Engineer: The target is thymidylate kinase from Photobacterium.

Target sequence: MVLSECRQLMSQHSFVEARLVHDFLSAGWSIHFIDYEGNDVPLTDTYGIPCSFDSLKQAEDQVNQVGECPVRIDSLFRFAER

Starting antibody Fv, numbered sequentially along each chain (H: heavy, L: light): VH: EVQLEQSGAELMKPGASVKISCKATGYILFFSNIEWIKQRPGHSLEWIGEIFFGIDLEYYNEKVKGKVTFTADASSNTAYMQLSSLTSEDSAVYYCARDYGNDSYWGQGTTLTVSS VL: DIELTQSPATLSVTPGDSVSLSCRASQSVGPILHWYQQKSHESPRLLIKYARVLASGIPSRFSGSGSGTDFTLSINSVETEDFGVYFCQQNENNVYTFGGGTKLDIK

Predicted starting complex, target first:
């Protein structure tokens, strides 16, 4: 979901939390908004590719540009089998 | 599936140190986090700390600062919590746990008894 | 520190009754409040995350509501497997606090 859509949903109080997710393979941070149904809504570019940030601070600053939202740090869970 | 298997019960004397283990299966510990929780008999759950080993980030309950040390072994995918300078107030069940998404995974608990 | 106060401390009911358990935070935690169940001699089990989202495998007779400081866990038509202790928990800003618990007993 692109930045403008995330801002609109945030203004409608649609998100409970923003999770800052570290990807150990890329060493970058991504932003995942959680809605009131528990759905994961990643911040993406216009092509649907998740935005990546070089630092935790940059990711936090981006959440603040979307709107006021509780923030939680998380790590990527990539290699667990289901 | 995610599973957390803890070490067995410990009987310790005051002033000693103990190391409780938590072996994770179903995910890679160093790419994720783990939490430690204390429960004294007849008391509520007390958060001890949360550790992100792969990024060297740790959060401790202020009340246990200096009491606990967190370590891990990547090759065995095992987390450790060391408790030092044991007193009777450290007698409790200790849990390791992992929050992920809308789920939570808990170890079976490790009973620590500190007795003179 | 954010304190979570649960009430009542003990609630005695007959299977088939519907119940509500209360959790009050000392300051606003927004929707960041979770509910756990602990049966005798067992580890805690997550029931509800973010005040109202059921965890995987939790029966729909469980529900949660509230935001800010006042939260409720509801059990519609209590079953015998539901007896145990219920804890609320918050973890805003990676700081974790548990409530004192409510014991749900058979009448």
């Amino acid at each position: 979901m692109v930045l403008s859509e995330c801002r609109q949903l945030m203004s409608q109080h649609s998100f409970v939390e923003a999770r800052l997710v570290h990807d150990f393979l890329s060493a970058g941070w991504s932003i995942h908004f959680i809605d009131y149904e528990g759905n994961d809504v990643p911040l993406t570019d216009t092509y649907g590719i998740p935005c990546s940030f070089d630092s935790l601070k940059q990711a936090e600053d981006q959440v603040n540009q979307v709107g006021e939202c509780p923030v939680r740090i998380d790590s990527l869970f990539r290699f667990a089998e289901r | 599936e995610v599973q957390l298997e803890q070490s067995g019960a410990e009987l310790m004397k005051p002033g000693a140190s103990v190391k409780i283990s938590c072996k994770a299966t179903g995910y890679i510990l160093f790419f994720s986090n783990i939490e430690w929780i204390k429960q004294r008999p007849g008391h509520s759950l007390e958060w001890i700390g949360e550790i992100f080993f792969g990024i060297d980030l740790e959060y401790y309950n202020e009340k246990v600062k200096g009491k606990v040390t967190f370590t891990a072994d990547a090759s065995s995918n095992t987390a450790y919590m060391q408790l030092s300078s044991l007193t009777s107030e450290d007698s409790a069940v200790y849990y390791c746990a992992r929050d992920y998404g809308n789920d939570s995974y808990w170890g079976q608990g490790t009973t620590l008894t500190v007795s003179s | 520190d954010i304190e979570l106060t649960q009430s009542p401390a003990t609630l005695s009911v007959t299977p088939g009754d519907s119940v509500s358990l209360s959790c009050r935070a000392s300051q606003s935690v927004g929707p960041i409040l979770h509910w756990y169940q602990q049966k005798s001699h067992e580890s805690p089990r997550l029931l509800i995350k973010y005040a109202r989202v059921l965890a995987s495998g939790i029966p729909s007779r469980f529900s949660g509501s509230g935001s800010g400081t006042d939260f409720t866990l509801s059990i519609n038509s209590v079953e015998t497997e539901d007896f145990g202790v219920y804890f609320c928990q918050q973890n805003e800003n990676n700081v974790y606090t548990f409530g004192g618990g409510t014991k749900l007993d058979i009448k």

Analyst: Every structure and binding effect here comes from computation rather than measurement.

Engineer: The first design makes the change H:Y59K in CDR-H2, where the tyrosine grazes target I73. Is predicted binding enhanced?

Analyst: No, essentially unaltered, so the starting design remains the reference. The lysine finds no steady partner. H:L57 leaves target I73, while L:N94 gains a hydrogen bond to the backbone of target V71. The tyrosine probably contributes little.

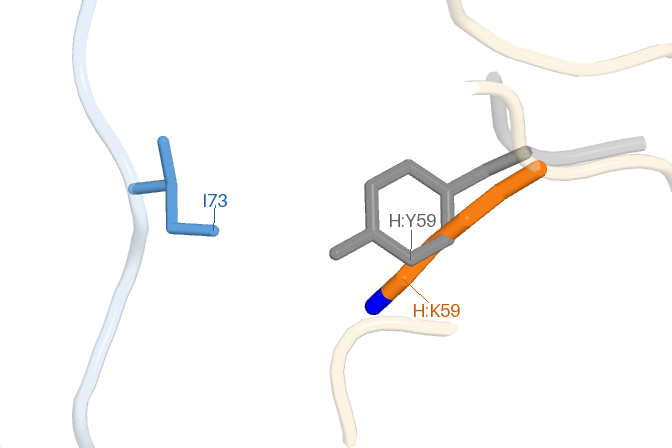
H:Y59K beside target I73, with the old side chain gray, the new one orange and target residues blue. Throughout, dashed lines are the polar contacts of just the one model drawn; the text counts only contacts that most of the models share.

Engineer: H:F30L and H:F31A come together in CDR-H1. H:F30 brushes target F24, and H:F31 rests against target F24 and F79. Is the predicted effect on affinity enhancing, neutral or detrimental?

Analyst: Enhancing, and this becomes the reference. The leucine still brushes F24, and the alanine meets F24 and R78. H:G26 and H:I28 gain backbone-to-backbone hydrogen bonds with target A80 and R78, and H:V2 reaches F79, though H:I55 leaves F24 and L:Y50 loses its bond to target R19. Less bulk may let the target's loop lie closer, but neither change can be credited alone.

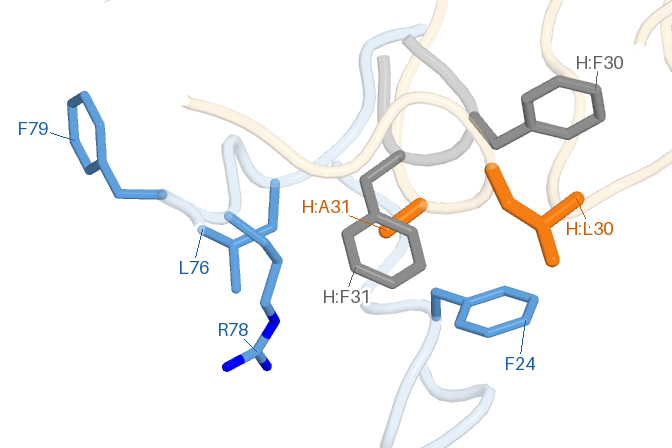
H:F30L and H:F31A with target F24, L76, R78 and F79.

Engineer: Next come H:F52L and L:I32V. The CDR-H2 phenylalanine lies against target I73 and D74, and the CDR-L1 isoleucine against target E17 and P70. What do they do to the modelled interaction?

Analyst: They loosen it, and the reference stays. The leucine keeps both neighbours and H:N33 gains a hydrogen bond to D74, but the valine only skims target V16 and E17. Smaller side chains probably fill these sites less well, though either change could be responsible.

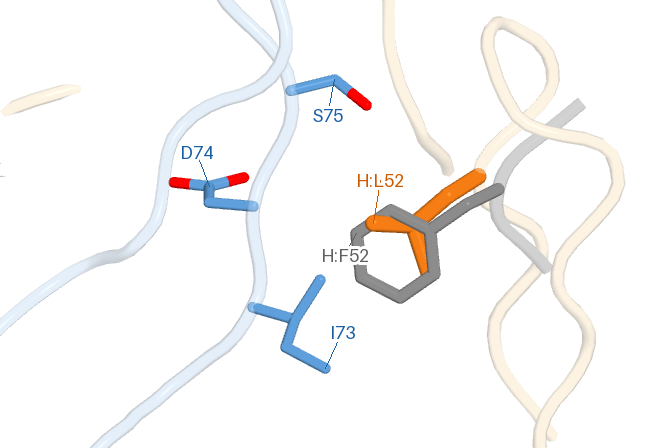
H:F52L with target I73, D74 and S75.

Engineer: In CDR-L1, L:P31 sits against target V16 and Y36. Does L:P31R enhance predicted binding?

Analyst: Yes, and it is carried forward. The arginine touches the same residues, so the contacts don't explain the gain. Its long chain and flat, charged tip may cover the valine and aromatic ring better.

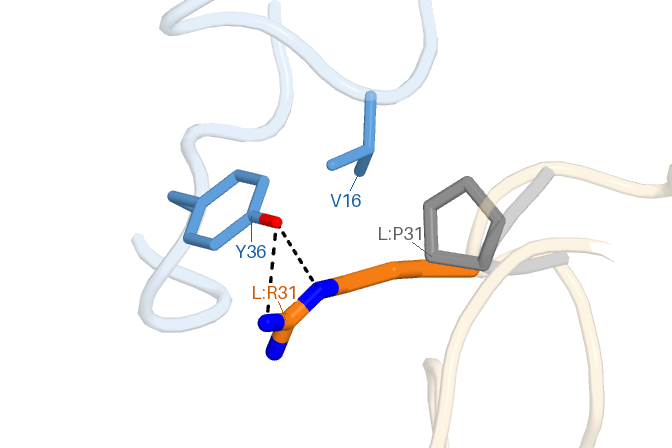
L:P31R with target V16 and Y36.

Engineer: H:Y100, in CDR-H3, leans on target L76 and F77. How would you classify the computed effect of H:Y100E on affinity?

Analyst: Detrimental, so it is dropped. The glutamate touches target R78 instead. H:V2 loses F77 and F79, and H:G26 loses its bond to A80, despite new hydrogen bonds to target S75 and a salt bridge from H:E35 to target R72. A carboxylate probably suits this hydrophobic patch poorly.

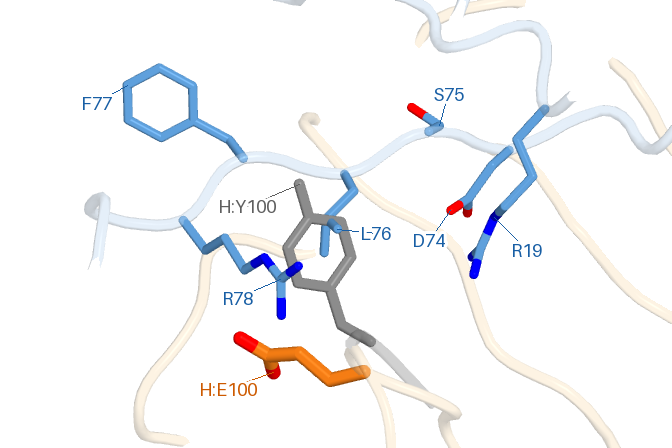
H:Y100E with target R19 and D74 through R78.

Engineer: Its neighbour H:G101 has no lasting target contact. Say what H:G101V does to the predicted interaction.

Analyst: Nothing notable; the interaction holds and the reference stays. The valine lightly touches target R19, I34 and G38. H:D99 gains a salt bridge to target R72, and H:N102 and L:R31 bond to the target's backbone. There seems to be room here, but these added contacts bring no net gain.

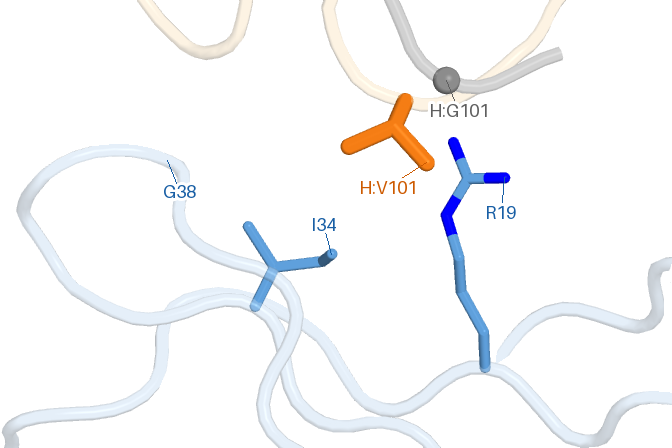
H:G101V with target R19, I34 and G38.

Engineer: L:N94, in CDR-L3, nestles against target R72 and I73 and hydrogen-bonds to the I73 backbone. Is binding expected to improve with L:N94Y?

Analyst: No, it is greatly diminished, and the change is dropped. The tyrosine lies against target V71 without that bond, and H:N33 loses its bond to target S75. A small amide can pair with a strand's exposed backbone, which the bulky ring apparently cannot do here.

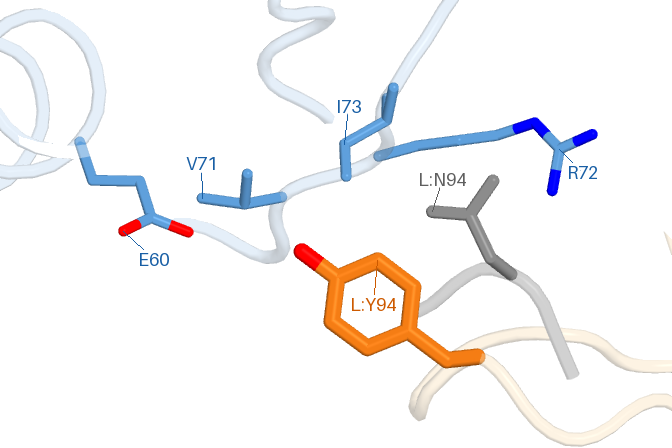
L:N94Y with target E60, V71, R72 and I73.

Engineer: Now take H:Y27K with L:V53G. The CDR-H1 tyrosine contacts target F77, and the CDR-L2 valine just reaches target E37 and G38. Enhancing, neutral or detrimental for predicted affinity?

Analyst: Strongly detrimental, and neither is kept. The modelled binding arrangement is too uncertain to read new contacts from. Losing the aromatic partner of F77 is a plausible cause, but glycine could also make CDR-L2 floppier.

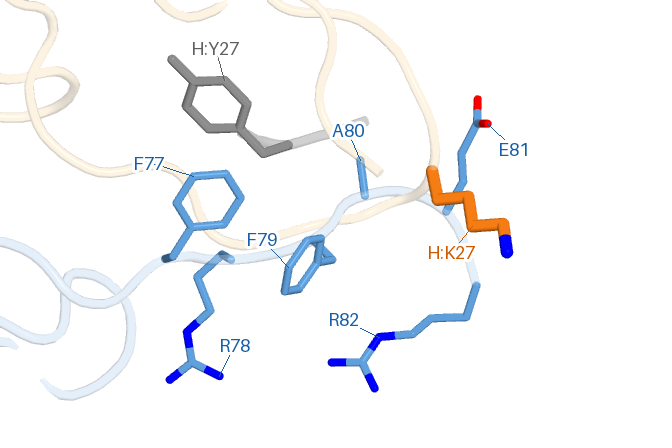
H:Y27K, laid onto the earlier design's pose, with target F77 through R82.

Engineer: H:R98, in CDR-H3, forms a salt bridge with target D74, hydrogen-bonds to the S75 backbone and lies against F77. What does H:R98F do to the computed interaction?

Analyst: It loosens it sharply, so the arginine stays. Phenylalanine retains only the F77 contact, while H:V2 and H:Y105 lose theirs with that ring. Arginine seems to suit the site because it combines charge, hydrogen-bond donors and a nonpolar stem, whereas phenylalanine offers only nonpolar surface.

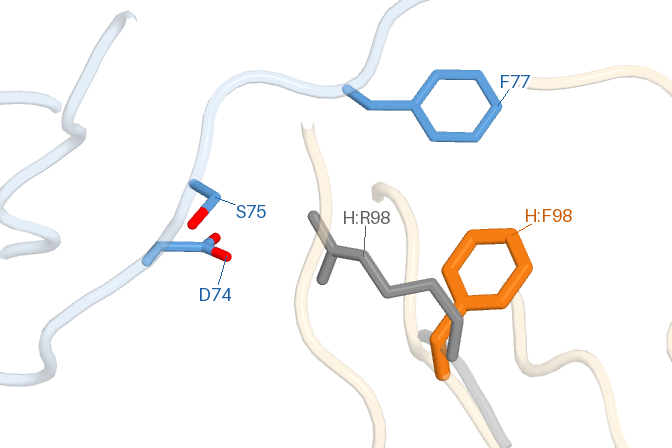
H:R98F with target D74, S75 and F77.

Engineer: L:N93, in CDR-L3, has only a glancing contact with target V71. Does L:N93M enhance modelled binding?

Analyst: No, it is essentially unaltered, and the reference stands. Methionine makes the same faint contact, so this position is probably too peripheral for added hydrophobicity to matter.

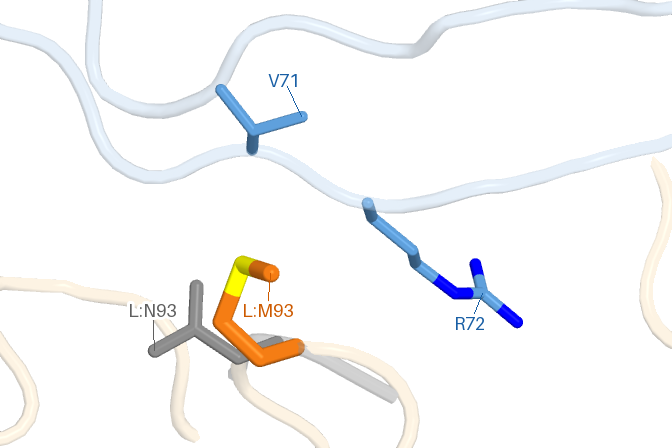
L:N93M with target V71 and R72.

Engineer: Back to H:Y100, which rests on target L76 and F77. Classify the predicted effect of H:Y100V on affinity.

Analyst: Enhancing, and this is the new reference. Valine keeps F77 but gives up L76. H:I28 loses its backbone bond to target R78, and H:Y105 leaves F77, so the contacts don't account for the improvement. Together with the glutamate result, it suggests that a compact nonpolar group fits best of those tried.

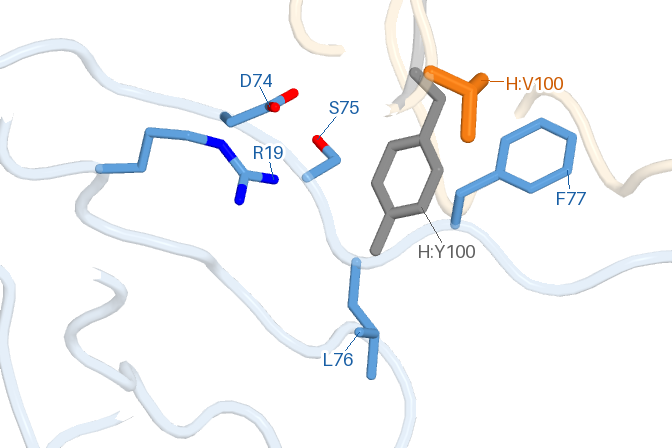
H:Y100V with target R19 and D74 through F77.

Engineer: In CDR-H1, the backbone of H:G26 hydrogen-bonds to that of target A80. Say what H:G26S does to the expected interaction.

Analyst: It loosens it greatly and is dropped. Serine holds no steady contact, and the antibody shifts on the target. H:V2 loses F77 and F79 and H:Y27 loses F77, which H:A74 now meets. Glycine may permit a backbone shape or close approach that even a small side chain disrupts.

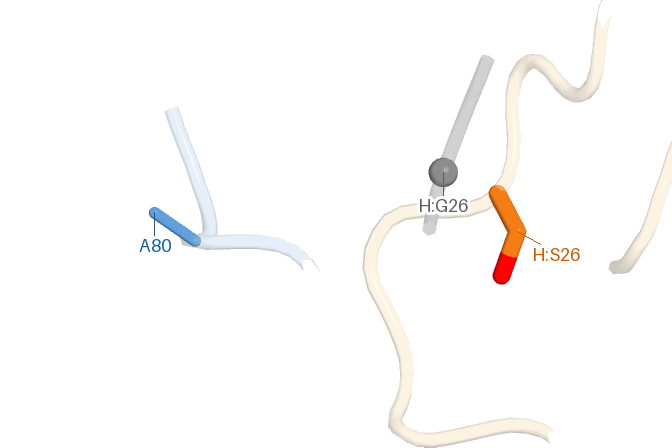
H:G26S with target A80.

Engineer: The next design combines H:V100E with L:N91S. The valine contacts target F77, and the CDR-L3 asparagine grazes target R72. Is predicted binding enhanced?

Analyst: No, it is much diminished, and the reference stays. The glutamate has no stable partner, and the serine skims target E17 and R72. H:E50 gains a salt bridge to R72, but H:V2 and H:G26 lose their hold on the F77–A80 loop. That echoes the earlier glutamate design, though the serine may share the blame.

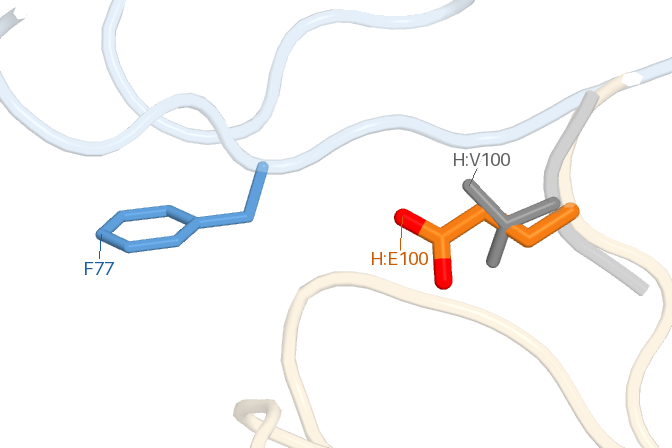
H:V100E with target F77.

Engineer: Consider L:R31K with L:R52N. L:R31 lies against target V16 and Y36, while L:R52, in CDR-L2, only brushes Y36. How do you classify their computed effect on affinity?

Analyst: Strongly detrimental, so both arginines stay. Lysine keeps V16 but loses Y36, and the asparagine still brushes Y36. Arginine's flat tip may suit that ring better than an amine does. The design also loses a positive charge near target E37, however, so the cause is unresolved.

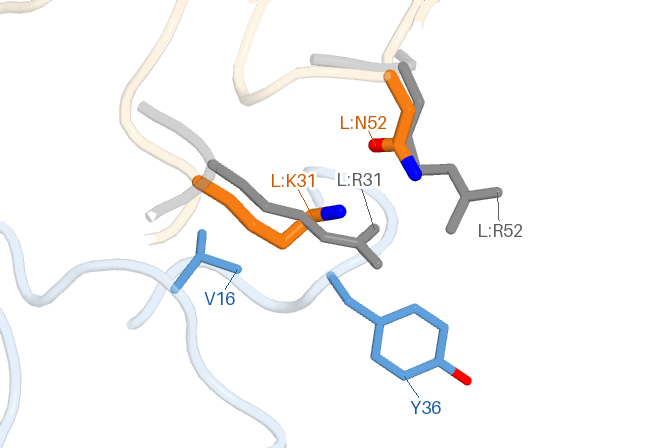
L:R31K and L:R52N with target V16 and Y36.

Engineer: H:I55R comes with L:R31F. The CDR-H2 isoleucine sits against target H22 and W29, and the arginine against target V16 and Y36. What happens to the predicted interaction?

Analyst: It loosens severely, and neither change is kept. No reliable placement of the antibody emerges, so new contacts are unknown. A long, charged side chain may fit badly against H22 and W29, or a rigid ring may not substitute for L:R31.

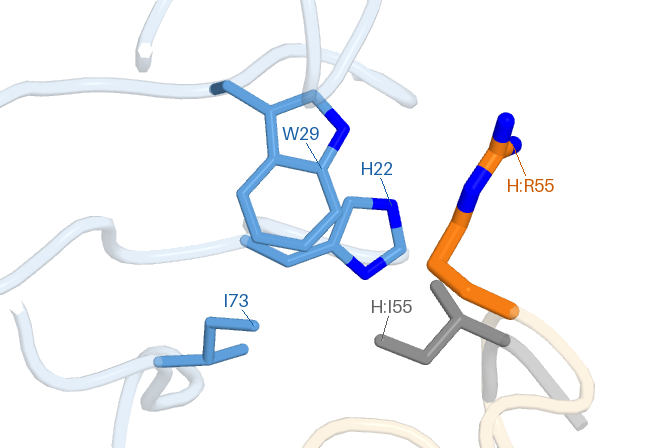
H:I55R with target H22, W29 and I73.

Engineer: Now L:N91S comes alone, replacing the asparagine that grazes target R72. Does it enhance predicted binding?

Analyst: No, binding is diminished, and the asparagine stays. Serine grazes R72 too. H:E50 gains a salt bridge to R72, while L:K49 moves from near that arginine to near target R19, another like charge. The contacts offer no clear explanation. The larger loss when H:V100E is also present suggests that both changes hurt that design.

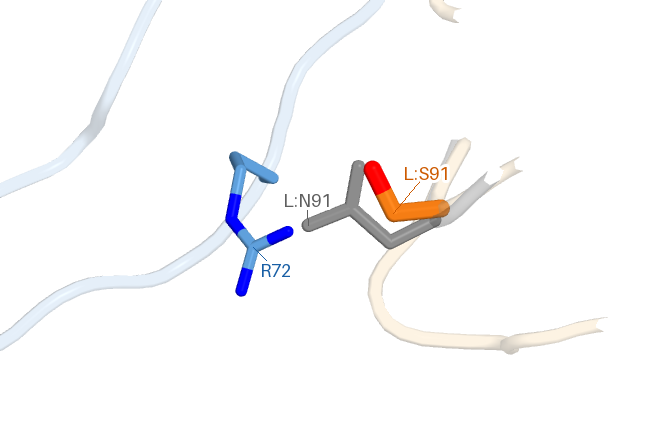
L:N91S with target R72.

Engineer: Which design is best overall?

Analyst: The one carrying H:F30L, H:F31A, H:Y100V and L:P31R. It is predicted to bind far better than the start, with a confidently modelled interface.

Its sequence: VH: EVQLEQSGAELMKPGASVKISCKATGYILLASNIEWIKQRPGHSLEWIGEIFFGIDLEYYNEKVKGKVTFTADASSNTAYMQLSSLTSEDSAVYYCARDVGNDSYWGQGTTLTVSS VL: DIELTQSPATLSVTPGDSVSLSCRASQSVGRILHWYQQKSHESPRLLIKYARVLASGIPSRFSGSGSGTDFTLSINSVETEDFGVYFCQQNENNVYTFGGGTKLDIK

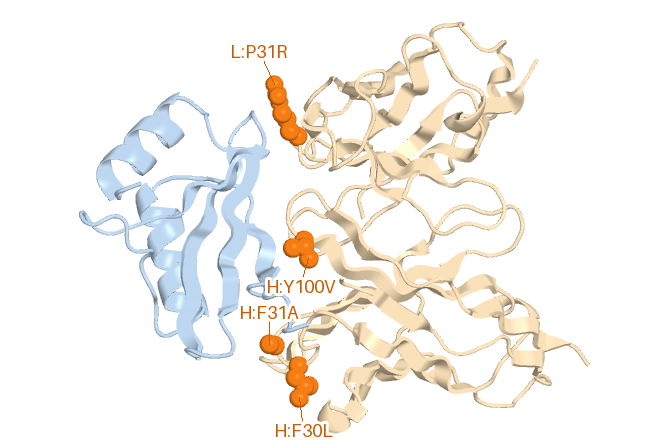
The whole final complex, with the target pale blue, the binder pale orange and side chains that differ from the start as orange spheres.

Engineer: What does this target want from a binder?

Analyst: The predictions favor a close, largely nonpolar fit around the target's F77–A80 loop. H:V2, H:Y27 and a compact H:V100 surround F77, and glycine at H:26 pairs with the A80 backbone. Leucine and alanine at H:30 and H:31, taken together, do better than phenylalanines beside target F24.

Along the target's V71–S75 strand, they favor specific polar partners: arginine at H:98 for D74 and the S75 backbone, and asparagine at L:94 for the I73 backbone. Arginine is also preferred at L:31, against target V16 and Y36, and asparagine at L:91. H:F52 on target I73, H:I55 on H22 and W29, and L:I32 on E17 and P70 appear worth keeping, though each is changed only alongside another residue. H:59, H:101 and L:93 tolerate the substitutions tried.

The predictions disfavor glutamate at H:100, even a small side chain at H:26, and aromatic rings in place of the polar anchors at H:98 and L:94. Extra contacts alone are a poor guide, since new salt bridges to target R72 appear in several designs predicted to bind worse.